A phenylalanine near the end of a helix stood out in the binding site on the ATP-binding sugar transporter Gifsy-2 from Enterobacterales. The CDR2 side chains of the starting nanobody gathered around its ring, while CDR1 and CDR3 reached the same helix and the neighbouring strands. All structures and effects on binding described here were computed predictions, and none was measured.

Target sequence: MRAFNESQLNVFLNAFGQSIETSTGITFTGIVEVIPVSIDTGGGGFIEGEETYVSAKKADIVTAGVTINSVLIIEGENFVVYNIVDDLSGMVNVYYRTEQGQSFAENY

Starting binder sequence: EVQLVESGGGLVQPGRSLTLSCAASGFTLSFYIMGWYRQAPGKQRELVALIHNGRILRADSVKGRFTISRDNAKNSIYLQMNSLRPEDTALYYCAKLPRGTRNMDERNIDYWGQGTQVTVSS

The two are predicted to dock like this:
């Protein structure tokens, strides 16, 4: 029986990962994922949206000091972390969004 | 309804080239890791190549000879097979991996196509 292991995870990350930089200049390798979501507007309708996360080794996220409200630089654009989900596989999913959504709250 | 339809298989001589196509419907394929697996008679289904976000992974046995590509406008992936060998003879399957997967084992695949036969012989 074949099972997922650490060497297979590294192969996966090396194949599909990209370099992600924190605002402090520390980098880590992560796989960027975009998933479709339906957002309930509360008025009986839905709008189509997308959630974006980067999947990375937990150890790398800890070493880079990434937490809620950290800023990630991805392809030259700034994003703010709003959720981190540990799936207990040794990987975490770091959810982020554009800085504009955070800028209103953070400026005051 | 998710569907994966492979095409482009056939009988070819060793050293020749062939391009396989997989048209996806029922989902937007750019949200998922997509790929090609193959199964020779009497053997387990094995990974050939995967594509995600413009990045690819190929099995060692096909590096330098095969490449995978994606056309988002046609919701399709392709497998370009060059320098074909008799050991490449197999039924080739298009595969959709589950979202967020970190496991490329064939038992983790969401959906398979029906397969397209590639036969390489003199």
């Amino acid at each position: 029986m074949r099972a997922f292991n650490e060497s297979q995870l590294n192969v996966f990350l090396n194949a599909f990962g990209q370099s992600i930089e924190t605002s402090t200049g520390i980098t880590f390798t992560g796989i960027v994922e975009v998933i479709p979501v339906s957002i309930d507007t509360g008025g009986g309708g839905f709008i189509e949206g997308e959630e974006t996360y980067v999947s990375a080794k937990k150890a790398d996220i800890v070493t880079a000091g990434v937490t809620i409200n950290s800023v990630l630089i991805i392809e030259g654009e700034n994003f703010v972390v709003y959720n981190i989900v540990d799936d207990l596989s040794g990987m975490v999913n770091v959810y982020y969004r554009t800085e504009q959504g955070q800028s209103f709250a953070e400026n005051y | 309804e998710v569907q994966l339809v492979e095409s482009g298989g056939g009988l070819v001589q060793p050293g020749r080239s062939l391009t396989l196509s997989c048209a996806a419907s029922g989902f937007t394929l750019s949200f998922y890791i997509m790929g090609w697996y193959r199964q020779a008679p009497g053997k387990q289904r094995e990974l050939v190549a995967l594509i995600h976000n413009g990045r690819i992974l190929r099995a060692d046995s096909v590096k330098g000879r095969f490449t995978i590509s994606r056309d988002n406008a046609k919701n399709s992936i392709y497998l370009q097979m060059n320098s074909l060998r008799p050991e490449d003879t197999a039924l080739y399957y298009c595969a959709k991996l589950p979202r967020g997967t970190r496991n490329m084992d064939e038992r983790n695949i969401d959906y398979w196509g029906q397969g397209t036969q590639v036969t390489v012989s003199s």

## Mutant 1: R55D

R55D reversed the charge of a CDR2 residue that lay against target A15 and F16 and hydrogen-bonded to the G17 backbone. The mutant was predicted to bind more loosely than the starting design, which remained the running best. No reliable pose emerged, but a negative charge may be unwelcome near the backbone carbonyls at the helix end.

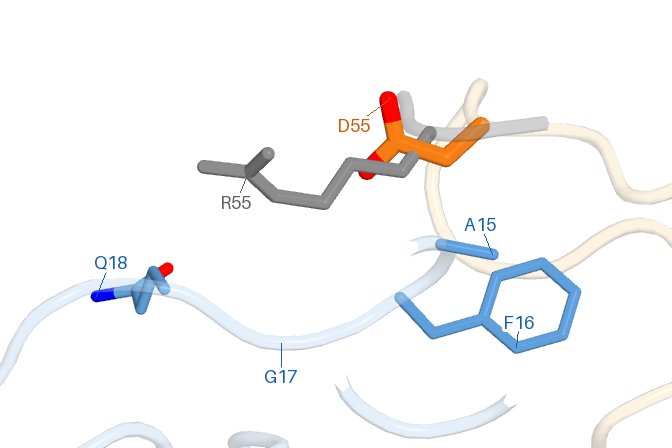
R55D near target A15, F16, G17 and Q18, with the old side chain gray, the new one orange and target residues blue. Here and below, any dashes link polar atoms that lie close in one sampled model; the text follows the consensus of the predictions, so the two can differ.

## Mutant 2: R102H

R102H replaced a CDR3 arginine that touched target F4, L9 and M91, hydrogen-bonded to S55 and N93, and formed a salt bridge with D87. With R102H applied, predicted binding was maintained, and the running best stood. Histidine kept the target L9, M91 and S55 contacts, while binder L97 gained target F12. The salt bridge therefore appeared dispensable.

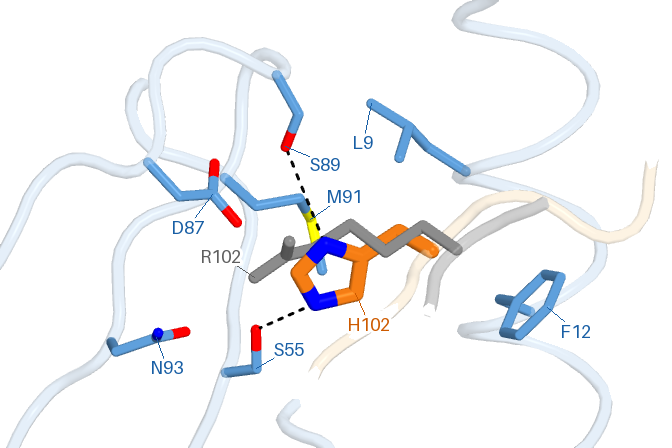
R102H among target L9, S55, D87, M91 and N93.

## Mutant 3: F31Y

F31Y added a hydroxyl to a CDR1 ring resting on target V34 and P36. In this binder, the change boosted predicted binding and was carried forward. Tyrosine retained both contacts and also reached target E50, donating a hydrogen bond. The gain probably came from adding a polar partner without sacrificing nonpolar packing.

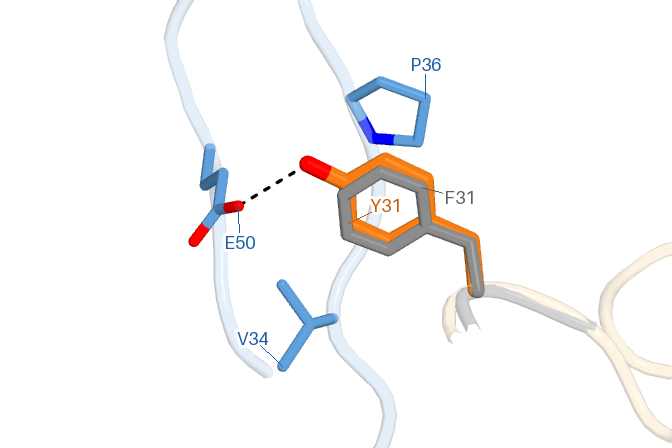
F31Y beside target V34, P36 and E50.

## Mutant 4: N53D

N53D altered a CDR2 asparagine that hydrogen-bonded to the backbone of target V32. Binding was computed to be weaker than for the running best, and the change was dropped. Aspartate found no stable partner, and neighbouring binder H52 lost its hold on target E33. A carboxylate cannot donate a hydrogen bond as the amide can, and it may also have repelled E33.

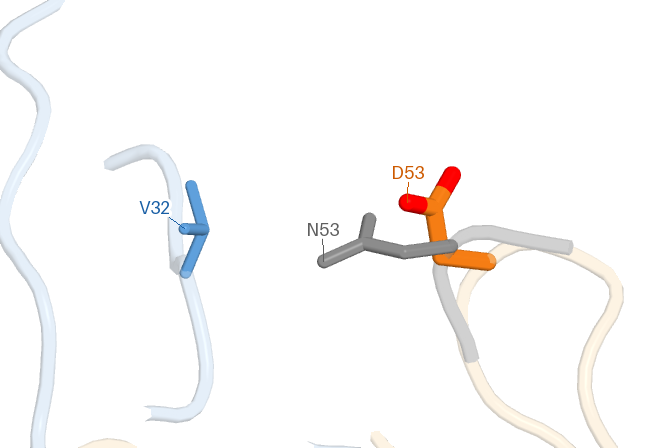
N53D next to target V32.

## Mutant 5: R55K and R107D

R55K changed a CDR2 residue then touching target F16 and Q18, and R107D a CDR3 residue with no persistent contact. With both applied, predicted binding was enhanced, giving a new running best. K55 hydrogen-bonded to the target G17 backbone, D107 formed a salt bridge with target R2, and binder M104 and D105 engaged target Q8. Better charge matching near R2 plausibly helped, although the two changes were not separated.

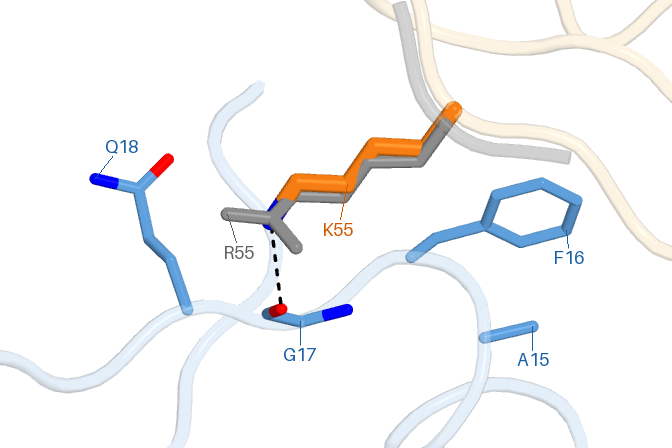
R55K near target A15, F16, G17 and Q18.

## Mutant 6: K55Y and N103M

K55Y replaced the lysine contacting target F16 and G17, while N103M changed a CDR3 residue that only grazed target R2, Q8 and F12. The pair sharply reduced predicted binding and was discarded. Y55 kept target F16 and M103 met target F12 and I31, but the pose shifted, separating binder M104 from target Q8 and binder R102 from target L9. The new side chains may have fitted only at the expense of existing contacts, with either change potentially responsible.

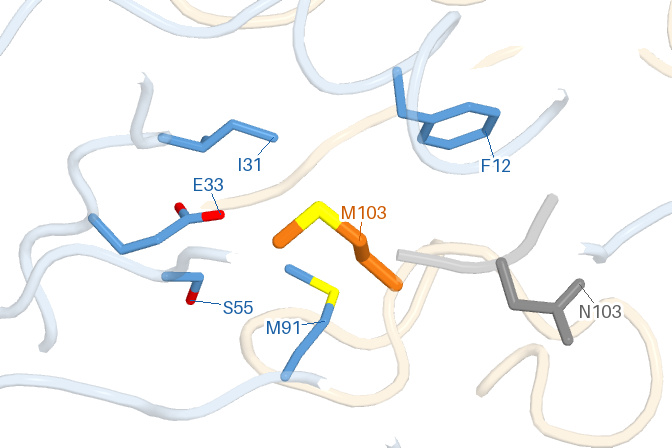
N103M near target F12 and I31, with the old binder laid onto the new pose.

## Mutant 7: R102Y

R102Y exchanged the CDR3 arginine, then in contact with target L9, S55, D87 and M91, for an aromatic residue. The mutant was predicted to bind more tightly and became the running best. Tyrosine nestled among target L9, F12, I31, S55 and M91 and hydrogen-bonded to E33. This largely hydrophobic pocket seemed to suit a broad ring with a polar tip better than arginine or the smaller histidine.

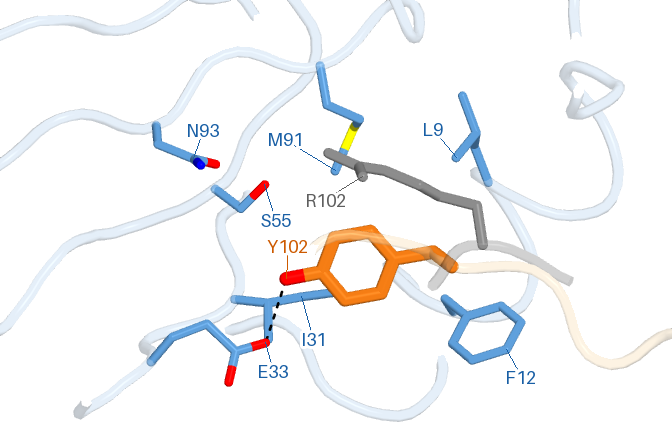
R102Y among target L9, F12, I31, E33, S55 and M91.

## Mutant 8: I51V and H52V

I51V and H52V changed adjacent CDR2 residues. I51 only brushed target F16, whereas H52 lay against F16 and E33 and hydrogen-bonded to the latter. With both applied, predicted binding was greatly reduced, and neither was kept. V51 remained peripheral, and V52 touched target F16 but not E33. Loss of that polar link was the likelier cause, though neither change was tested alone.

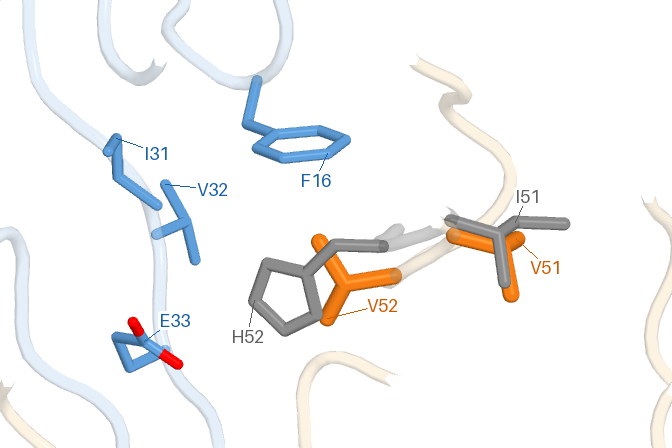
I51V and H52V near target F16, I31, V32 and E33.

## Mutant 9: L50I

L50I moved the branch point of a CDR2 side chain seated on target F12 and F16. In this binder, it reduced predicted binding, so leucine stayed. Isoleucine touched the same two rings, and the contacts did not explain the loss. Branching closer to the backbone may have given a poorer fit.

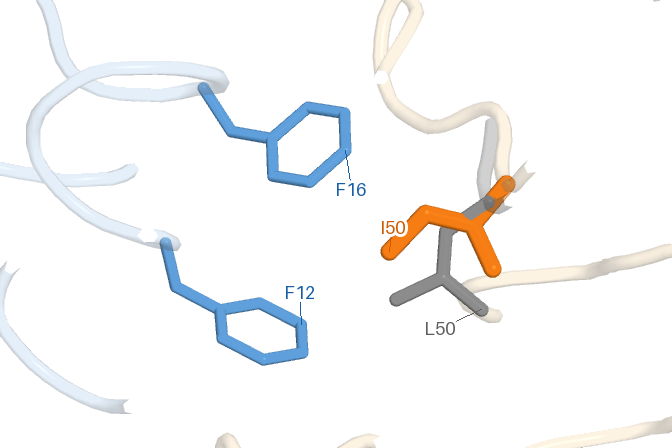
L50I against target F12 and F16.

## Mutant 10: K55S and Y102L

K55S shortened the residue contacting target F16 and G17, and Y102L replaced the ring that filled the pocket and bonded to target E33. The mutant was predicted to bind far more loosely than the running best and was set aside. Binder S55 kept only target F16, while L102 touched target F12 and I31 but lost the rest of the pocket. Hydrophobicity alone may have been insufficient at position 102, although this pair could not apportion the loss.

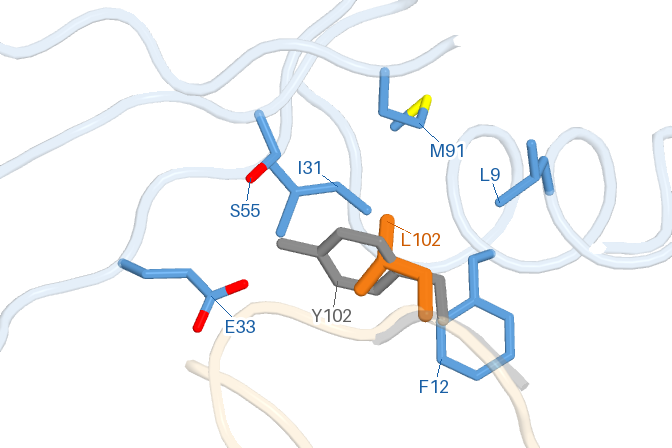
Y102L among target L9, F12, I31, E33, S55 and M91.

## Mutant 11: D105N

D105N neutralized a CDR3 residue hydrogen-bonded to target Q8. With D105N applied, binding was expected to hold steady, and the running best was unchanged. Asparagine made only glancing contact with Q8, suggesting that neither the charge nor this hydrogen bond contributed much.

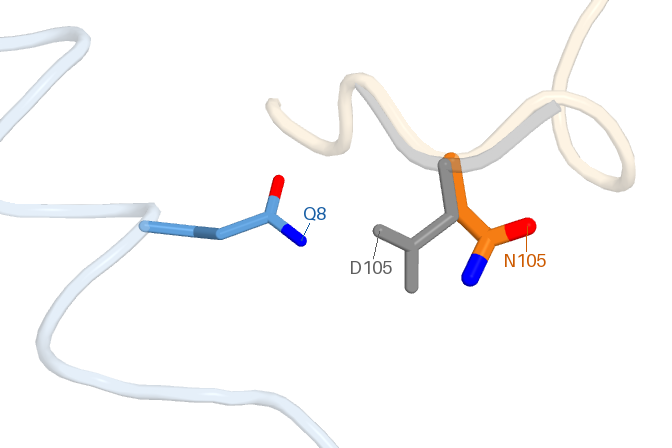
D105N beside target Q8.

## Mutant 12: I56P

I56P placed proline at a CDR2 position that scarcely reached target A15 and F16. It did not appreciably alter predicted binding and was not adopted. Proline was equally peripheral, and target F16 gained contact with binder I33 while losing binder L50. The position probably tolerated the change because its side chain lay largely outside the interface.

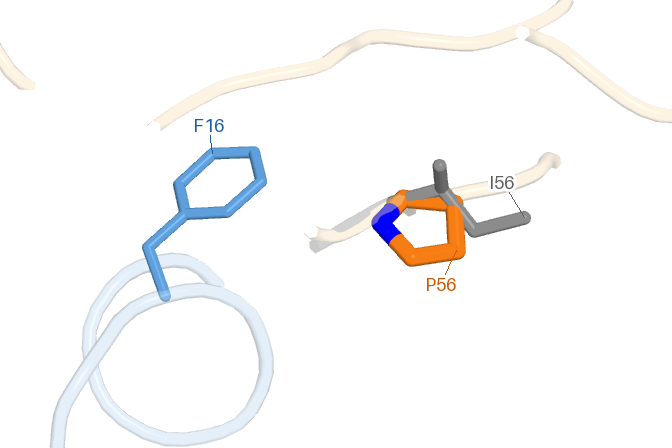
I56P near target F16.

## Mutant 13: K55R and Y102R

K55R and Y102R restored the starting arginines in place of the lysine on target F16 and G17 and the tyrosine in the pocket. Modelled binding was much weaker than for the running best, which was retained. R55 hydrogen-bonded to target Q18 instead of G17. R102 formed a salt bridge with target E33 but lacked the S55 and M91 contacts, and binder L50 and L97 lost target F12. This agreed with the earlier preference for tyrosine at 102, though K55R may also have contributed.

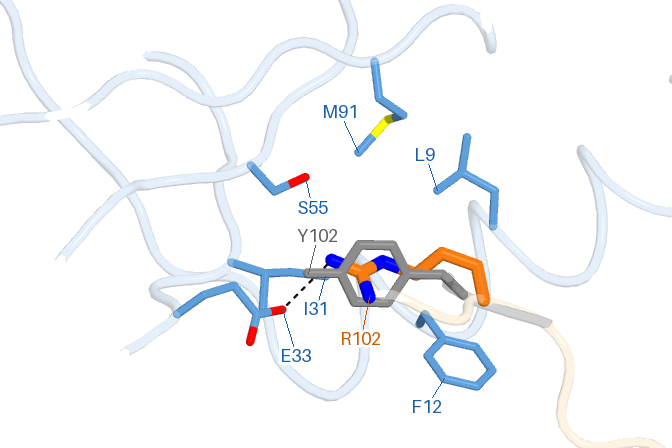
Y102R among target L9, F12, I31, E33, S55 and M91.

## Mutant 14: I33W and H52I

I33W enlarged a CDR1 residue touching target F12, and H52I removed the histidine spanning target F16 and E33. With both applied, predicted binding fell steeply, and the pair was rejected. The binder could not be placed with confidence, leaving its contacts unknown. Crowding by tryptophan and loss of the hydrogen bond to E33 were both plausible causes.

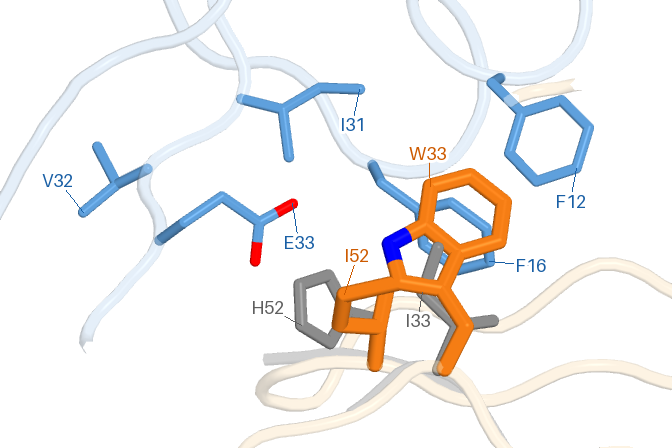
I33W and H52I near target F12, F16 and E33, with the mutant laid onto the earlier design's pose.

## Mutant 15: Y31L and H52R

Y31L removed the CDR1 ring contacting target V34, P36 and E50, while H52R replaced the histidine on target F16 and E33. Together they strongly reduced predicted binding and were not kept. L31 retained only target P36. R52 formed a salt bridge with target E33 and bonded to the V32 backbone, but binder N53 lost its own bond there. The new charge pair apparently could not offset the lost contacts, though the share of each change was unresolved.

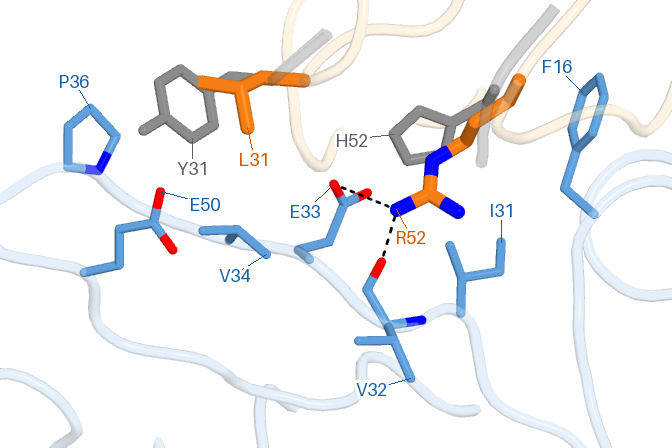
Y31L and H52R near target F16, V32, E33, V34, P36 and E50.

## Mutant 16: K55S

K55S alone shortened the lysine that touched target F16 and bonded to the G17 backbone. The mutant was predicted to be on par with the running best, which stayed in place. Serine kept F16 but lost the backbone bond, so that bond appeared to matter little. This pointed to Y102L as the main source of the loss in mutant 10.

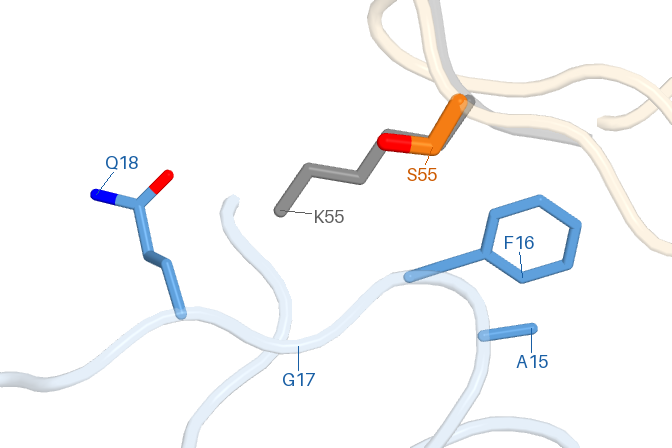
K55S near target A15, F16, G17 and Q18.

## Overall best and target preferences

Mutant 7 was the best design overall, carrying F31Y, R55K, R102Y and R107D. It was predicted to bind far better than the start, with a confidently modelled interface.

Final binder sequence: EVQLVESGGGLVQPGRSLTLSCAASGFTLSYYIMGWYRQAPGKQRELVALIHNGKILRADSVKGRFTISRDNAKNSIYLQMNSLRPEDTALYYCAKLPRGTYNMDEDNIDYWGQGTQVTVSS

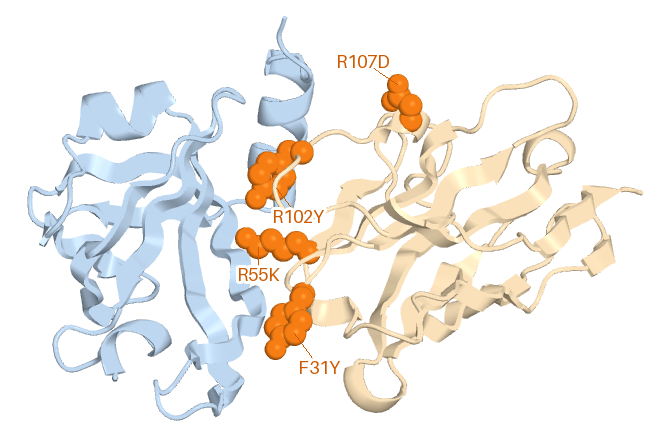
The final complex, with the target pale blue, the binder pale orange and the side chains changed by F31Y, R55K, R102Y and R107D as orange spheres.

The predictions favored tyrosine at two binder positions where a ring could cover nonpolar surface while its hydroxyl reached a glutamate. Y102 filled the pocket of target L9, F12, I31 and M91 and bonded to E33, and Y31 covered target V34 and P36 and bonded to E50. Binder I33, L50 and L57 supplied aliphatic packing around target F12 and F16, with leucine preferred to isoleucine at 50. Along the target strand, the predictions favored keeping the hydrogen bonds from binder H52 to E33 and from binder N53 to the V32 backbone.

The margins were more permissive: binder position 55 accepted lysine or serine, 56 proline and 105 asparagine. Aspartate at 107 belonged to a favorable pair, but its salt bridge was not among the final contacts. The changes to avoid, by these predictions, were aspartate at 53 or 55 and giving up the tyrosine at 102. Every replacement of H52 also fared much worse, as did K55Y with N103M, although that evidence came only from paired changes.